A phenylalanine at the start of a helix marks the middle of this site, with arginines nearby and a proline-bearing loop between two strands to one side. It belongs to a putative transcriptional regulator from Cyanophyceae, the target of a 74-residue helical minibinder. All structures and outcomes here are computed, so they are plausible predictions that no measurement has confirmed.

Target sequence: MDKLVGDFAEMSQESHCAVEATLRVIGGRWKVLILRALFGGTQRFSALNRALPGITQKMLTQQLRELEQDGIVHRQVYQQVPPRVEYSLTALGQTLYPVLKSMHDWGETFLASTQAIES

Starting binder: DEKEEKIEDDLDEIVELFEDETDEKLYKEIKKYLFKNKERFKDAKAVQEAFIKIYAKYNGLSYEEVKKKLEEKQ

The two are predicted to dock like this:
Amino acid sequence: MDKLVGDFAEMSQESHCAVEATLRVIGGRWKVLILRALFGGTQRFSALNRALPGITQKMLTQQLRELEQDGIVHRQVYQQVPPRVEYSLTALGQTLYPVLKSMHDWGETFLASTQAIES
Amino acid sequence: DEKEEKIEDDLDEIVELFEDETDEKLYKEIKKYLFKNKERFKDAKAVQEAFIKIYAKYNGLSYEEVKKKLEEKQ
Repeated sequence: MDKLVGDFAEMSQESHCAVEATLRVIGGRWKVLILRALFGGTQRFSALNRALPGITQKMLTQQLRELEQDGIVHRQVYQQVPPRVEYSLTALGQTLYPVLKSMHDWGETFLASTQAIES
Repeated sequence: DEKEEKIEDDLDEIVELFEDETDEKLYKEIKKYLFKNKERFKDAKAVQEAFIKIYAKYNGLSYEEVKKKLEEKQ
């Protein structure tokens, strides 16, 4: 029992730092939505822009650059007219799936509790 | 509309290559021009041509300088 409590305290301290790292990578208004789109497969830049109503082209570019710099997405440019720019998840980026799935599932539970007919 | 969506898609692919080199005001100006004249911009080559010309004028560059810059980013 004392060892288990000590393990939770140590894990909590490590999880605080690691959780902050996760939040730095996926945090903000747009990155989770971008990642959700990319779990469906490789996407053209223009398709991502269309799929995220309200995002500006400049903001989407910056979000994707940050994800690329963090090793989460891969950017591919094909020379043609007009240029074709595609984004896909790296192997590391794919490992975010269970994280986002859990966030989604909890979010559904939360929304159901606030949308209950017992109003 | 479907024509405006196609034009915007073509424009967005080009602007992505320029990242922060195309400011928000210029982007909106180009998009407004393309939408106002959308019947002329039914293919991507026309959209790219308009981008190069407007970008060049806005930044005080020649057409060839911007065309070269676009090629270098690919």

The binder's first helix supplies most of the starting interface. Its Glu13 forms a salt bridge with target Arg44 and hydrogen-bonds to Ser46 and to the backbone of Ser46 and Val85. Binder Glu16 lies against target Phe45 and Val85, pairs with Arg75 and hydrogen-bonds to Tyr87. Each trial makes substitutions in the best binder so far, called the working design.

Trial 1 brings E13L and E16K to the first helix. Should both be made, predicted recognition of the target deteriorates sharply. The variant cannot be placed reliably. Leucine cannot supply Glu13's polar bonds, and lysine reverses the charge facing target Arg75, so either could be responsible. The starting binder remains the working design.

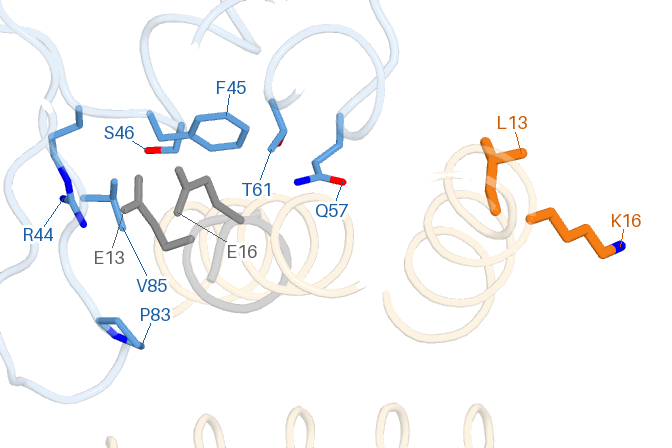
E13L and E16K overlaid on the earlier pose near target Arg44, Phe45 and Val85, with old side chains gray, new ones orange and target residues blue. Throughout, dashed lines are the polar contacts of just the one model drawn; the discussion ignores those that don't recur across predictions.

Trial 2 pairs D12A in the first helix with A44G in the third. Put simply, the binder is predicted to stick much more tightly. Asp12 touched target Phe45 and Gln57 and hydrogen-bonded to Asn49, whereas alanine settles against Phe45 and Ser46. Binder Gly44 largely withdraws from target Pro82, and binder Ile14 gains target Pro83. A methyl group plausibly suits the aromatic ring better than a carboxylate that must shed water, though neither substitution is tested alone. Both are carried forward.

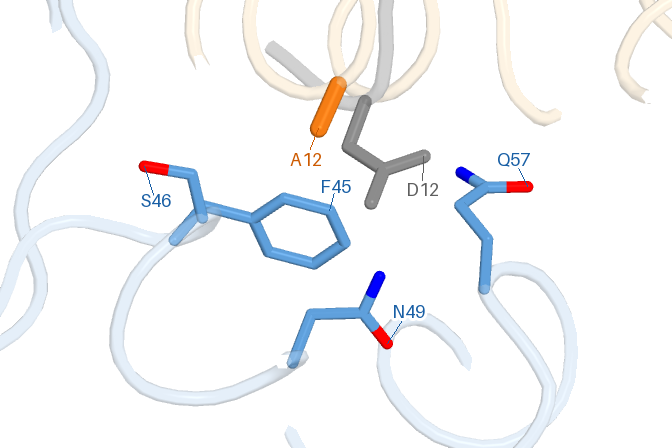
D12A beside target Phe45, Ser46, Asn49 and Gln57.

For trial 3, E5Q and E19A in the first helix, the outcome is a binder likely tighter than the working design. Gln5 still leans on target Arg50 without the salt bridge, and Ala19 keeps the contact with target Thr61. Binder Asp9 and Glu24 gain packing against target Arg50 and Thr56, respectively. The two removed charges appear dispensable, and both substitutions are kept.

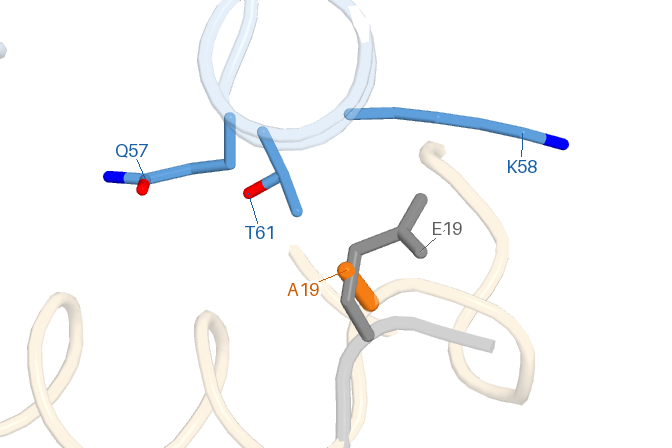
E19A with target Gln57, Lys58 and Thr61.

Trial 4 spreads V15G, K28E and Y55L across the first three helices. Should all be made, recognition is expected to improve. Val15 rested on target Gln57, which glycine only grazes, while positions 28 and 55 have no lasting target contact before or after. The backbone of binder Ala19 gains a hydrogen bond to target Lys58, and binder Glu24 trades a bond to that lysine's backbone for packing. Binder Ile14 loses target Pro82, and binder Tyr27 its hydrogen bond to Gln57. Removing bulk may let the helix settle differently, but the credit cannot be divided. All three enter the working design.

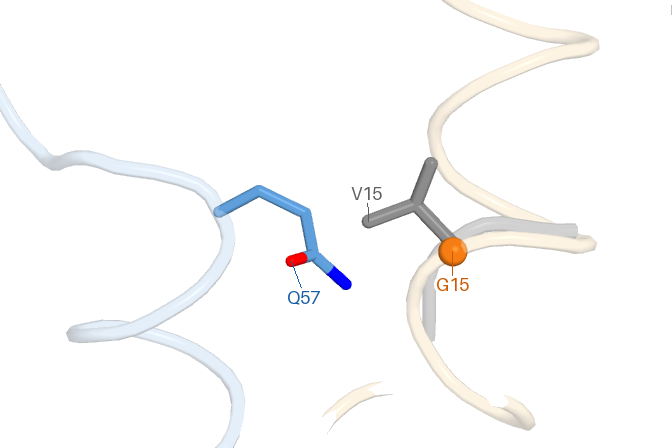
V15G next to target Gln57.

Trial 5 combines E13D with E24L in the second helix and Q74D at the tail. In short, modelled binding becomes much weaker. Asp13 retains the Arg44 salt bridge and the target backbone bonds but loses the bond to Ser46's side chain. Leu24 gives up target Thr56 and Lys58, and Asp74 gives up target Val77, Gln79 and Pro83. The binder shifts, perhaps partly to accommodate the shorter acid at 13. None is kept.

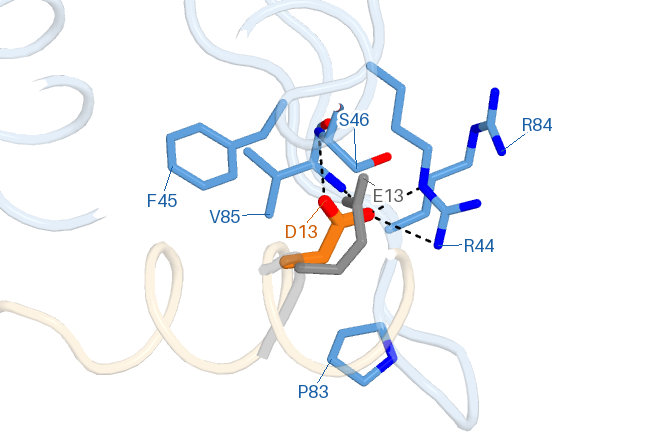
E13D among target Arg44, Ser46, Arg84 and Val85.

With A12L, E24K and Y27Q, trial 6 yields a binder likely far looser than the working design. Leu12 adds target Asn49 and Gln57 to alanine's contacts, but the binder moves, and second-helix positions 24 and 27 lose their hold on the target's Thr56 to Lys58 stretch. Leucine may crowd the interface, and Lys24 may be repelled by target Lys58. The working design stands.

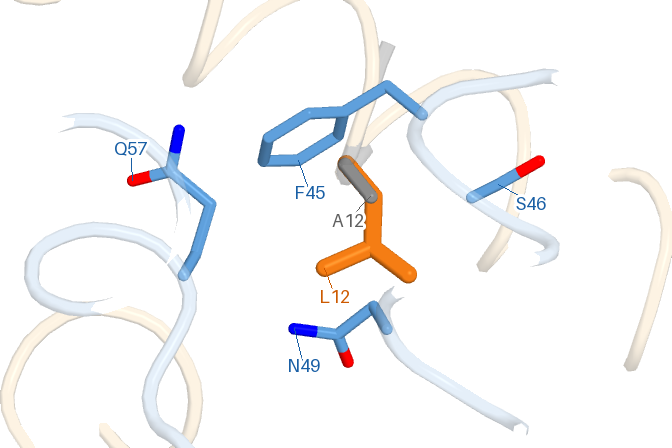
A12L beside target Phe45, Ser46, Asn49 and Gln57.

Trial 7 makes E8D and I14L in the first helix. Should both be made, predicted recognition continues essentially unaltered. Position 8 loses a faint contact with target Asn49, and position 14 switches from target Pro83 to Pro82, while binder Leu70 picks up Pro83. Gains and losses elsewhere seem to cancel, and neither substitution is adopted.

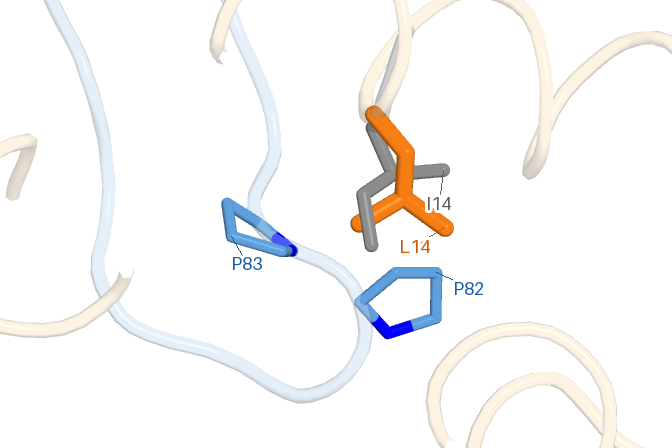
I14L with target Pro82 and Pro83.

Trial 8 introduces D10A and E13I, also in the first helix. Put simply, the binder is expected to stick far less tightly. Ala10 retains little of aspartate's contact with target Pro82, and Ile13 exchanges the whole glutamate network for contact with target Pro83. The binder repositions, its Asp9 leaving target Arg50 for Arg44, possibly filling the vacancy left by Glu13. Both substitutions are dropped.

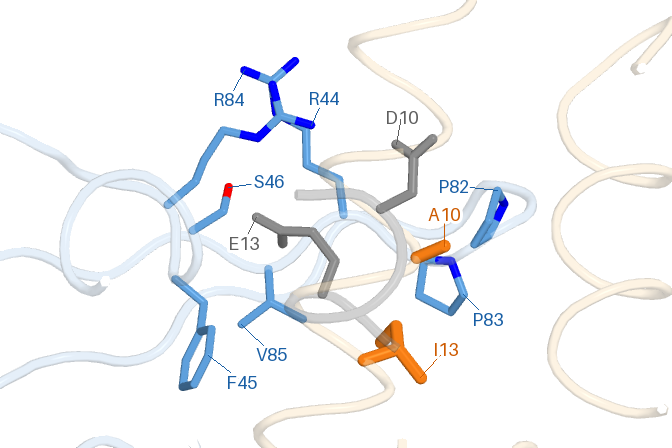
D10A and E13I near target Arg44, Ser46, Pro82 and Pro83.

For trial 9, G15Q and E16H, the result is a binder likely looser than the working design. Gln15 only brushes target Gln57, as glycine did. His16 keeps target Phe45, Val85 and Tyr87 and adds a hydrogen bond to Thr61, but lacks the Arg75 salt bridge. Binder Ala19 also loses its bond to target Lys58. The new contacts apparently do not repay these losses, and the pair is set aside.

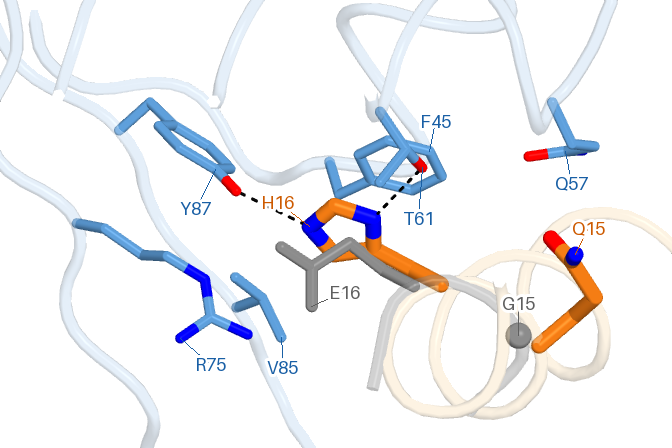
G15Q and E16H with target Gln57, Thr61, Arg75 and Tyr87.

Trial 10 couples E13I with K45I in the third helix. Should these be made, modelled recognition deteriorates greatly. Ile13 again holds only target Pro83, and binder Ile45 merely skims target Val81, where lysine had rested. Two large setbacks sharing E13I suggest that the lost polar bonds matter, although neither isolates it. The working design is unchanged.

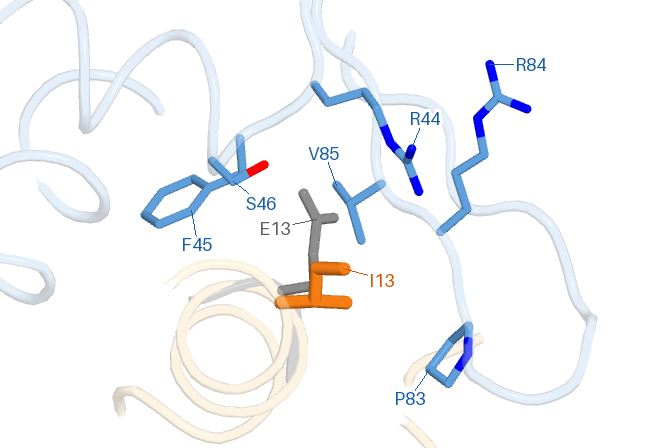
E13I among target Arg44, Ser46, Pro83 and Val85.

Trial 11 places Q5I, E13K and E16R along the first helix. In plain terms, predicted binding is far weaker. No dependable bound arrangement emerges, so the new contacts are unknown. Gln5 lay against target Arg50, while the glutamates paired with target Arg44 and Arg75, and positive charges there probably turn attraction into repulsion. None is retained.

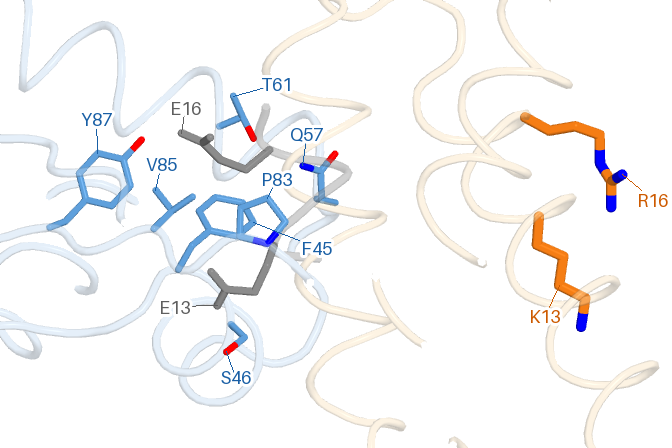
E13K and E16R overlaid on the earlier pose near target Phe45, Ser46 and Tyr87.

With E16Y, E24Y and Q48Y, trial 12 gives a binder likely much looser than the working design. Its position on the target is uncertain. The tyrosines replace the acid paired with target Arg75, the hydrogen-bond partner of target Thr56, and a third-helix glutamine at the fringe of the target's proline loop. Lost charge and added bulk are both plausible causes, and all three are discarded.

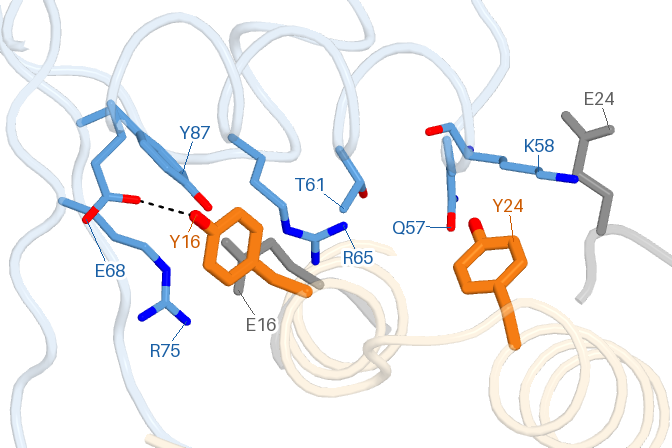
E16Y and E24Y with target Lys58, Arg65, Arg75 and Tyr87.

Trial 13 tests E8S, L17A and Q48F. Should all be made, recognition is predicted to fall steeply. In the first helix, Leu17 spanned target Val77, Pro83 and Val85, whereas alanine reaches only Pro83. Binder positions 8 and 48 lose contacts that were already marginal, and the binder changes position. Uncovering the hydrophobic patch is a reasonable, unproven explanation. Nothing is carried forward.

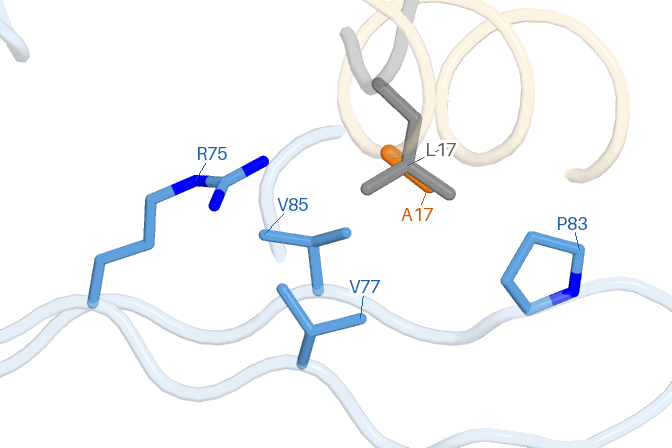
L17A facing target Val77, Pro83 and Val85.

Trial 14 joins E13L with Q74N. Put simply, the computed grip on the target is much weaker. The variant has no trustworthy placement. Leucine cannot reproduce Glu13's bonds to target Arg44, Ser46 and Val85, and the shorter amide at the tail may fall short of target Val77, Gln79 and Pro83. Both are left behind.

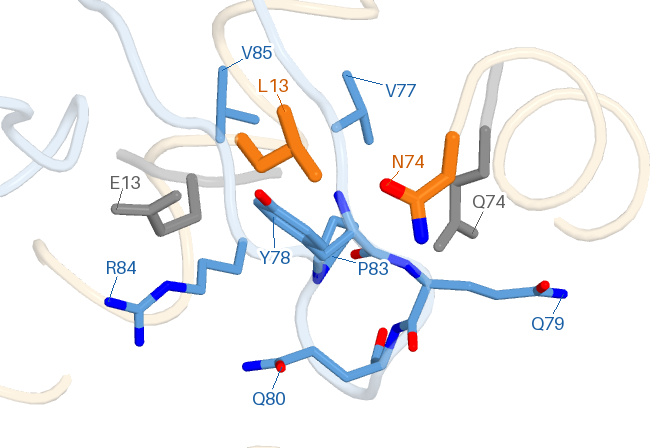
E13L and Q74N overlaid on the earlier pose near target Val77, Gln79, Pro83 and Val85.

For trial 15, D9L, G15N and K45I, the outcome is a binder likely far looser than the working design. Where it would sit is unresolved. Leucine removes the first-helix acid that touched target Ser46 and paired with Arg50, asparagine adds bulk near target Gln57, and isoleucine replaces the lysine on target Val81. The lost salt bridge may contribute, but the causes cannot be separated. The working design stays.

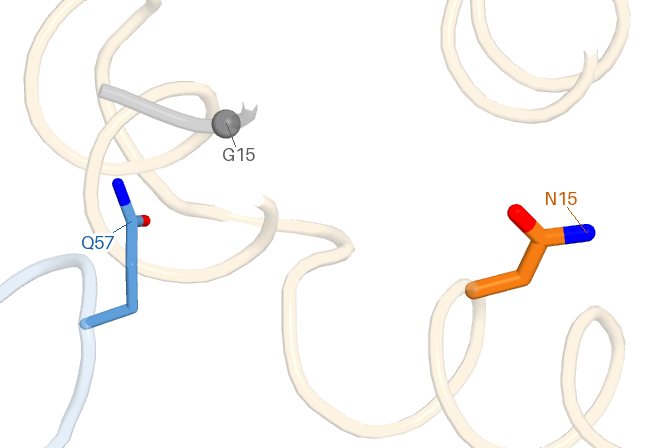
G15N overlaid on the earlier pose beside target Gln57.

Trial 16 brings E8Y and A12F to the first helix and K73W to the fourth. Should they be made, expected recognition deteriorates severely. Tyr8 turns a faint contact with target Asn49 into a hydrogen bond, Phe12 keeps target Phe45 while trading Ser46 for Asn49 and Gln57, and Trp73 settles onto target Val77. Binder Gln74, however, loses Val77 and Pro83. The contacts do not readily explain so large a drop, though crowding at 12 would fit trial 6. None is adopted.

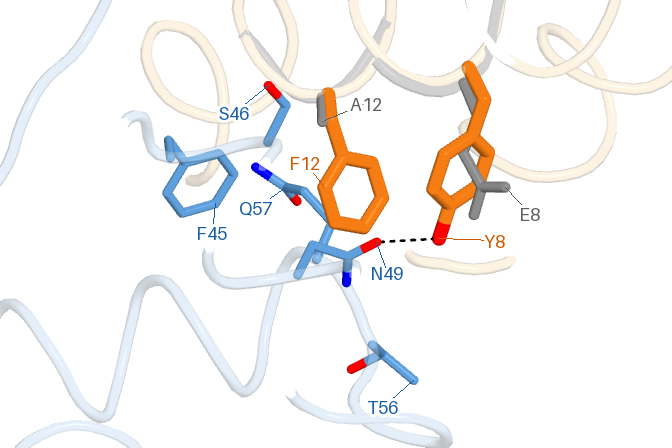
E8Y and A12F near target Phe45, Ser46, Asn49 and Gln57.

Trial 17 swaps two first-helix acids through E13D and D20E. In short, the binder is predicted to hold far less tightly. Glu20 preserves aspartate's salt bridge to target Arg65. Asp13 keeps target Arg44 and the Val85 backbone but no longer hydrogen-bonds to Ser46. As in trial 5, the binder shifts and its Leu17 leaves target Val85, suggesting that reach matters at 13 as well as charge. Neither is kept.

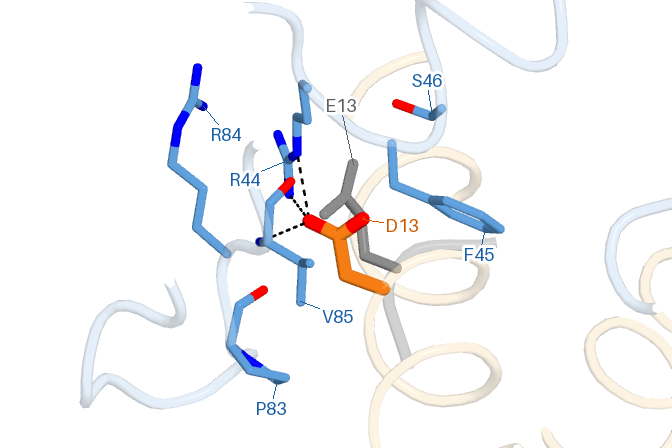
E13D with target Arg44, Ser46, Pro83 and Val85.

With E13Y and L17D, trial 18 produces a binder likely much looser than the working design. No reliable docking is found. Tyrosine removes the charge facing target Arg44, while aspartate puts one where leucine covered target Val77, Pro83 and Val85, so both probably mismatch their surroundings. The pair is rejected.

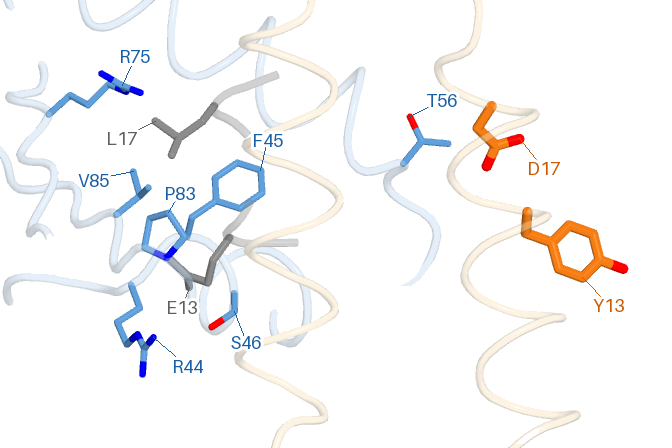
E13Y and L17D overlaid on the earlier pose near target Arg44, Ser46, Pro83 and Val85.

The best design overall is the one from trial 4, which carries E5Q, D12A, V15G, E19A, K28E, A44G and Y55L and is predicted to bind far better than the start.

Final binder: DEKEQKIEDDLAEIGELFADETDEKLYEEIKKYLFKNKERFKDGKAVQEAFIKILAKYNGLSYEEVKKKLEEKQ

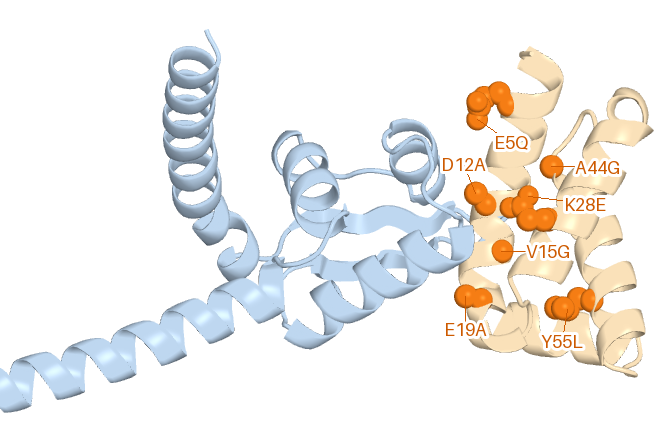
The final complex, with the target pale blue, the binder pale orange and side chains that differ from the start as orange spheres.

The predictions favor a first helix that presents well-placed acids to the target's arginines. Glutamate at binder position 13 has the strongest support: it reaches target Arg44, Ser46 and Val85, and every variant replacing it, even with aspartate, fares far worse, though always alongside other substitutions. Binder Glu16 suits target Arg75 and Tyr87, while binder Asp9 and Asp20 meet target Arg50 and Arg65. Positions 5 and 19 do well without a charge.

Around these acids, the favored binder has alanine at 12 against target Phe45, glycine at 15 beside target Gln57, and leucine at 17 over target Val77, Pro83 and Val85. Binder Glu24, Tyr27, Lys45 and Gln74 hold the edges, and position 14 appears to accept isoleucine or leucine. The predictions argue against positive charge at 13 or 16, bulk at 12, a small or charged residue at 17, and adding aromatic side chains merely to gain contacts.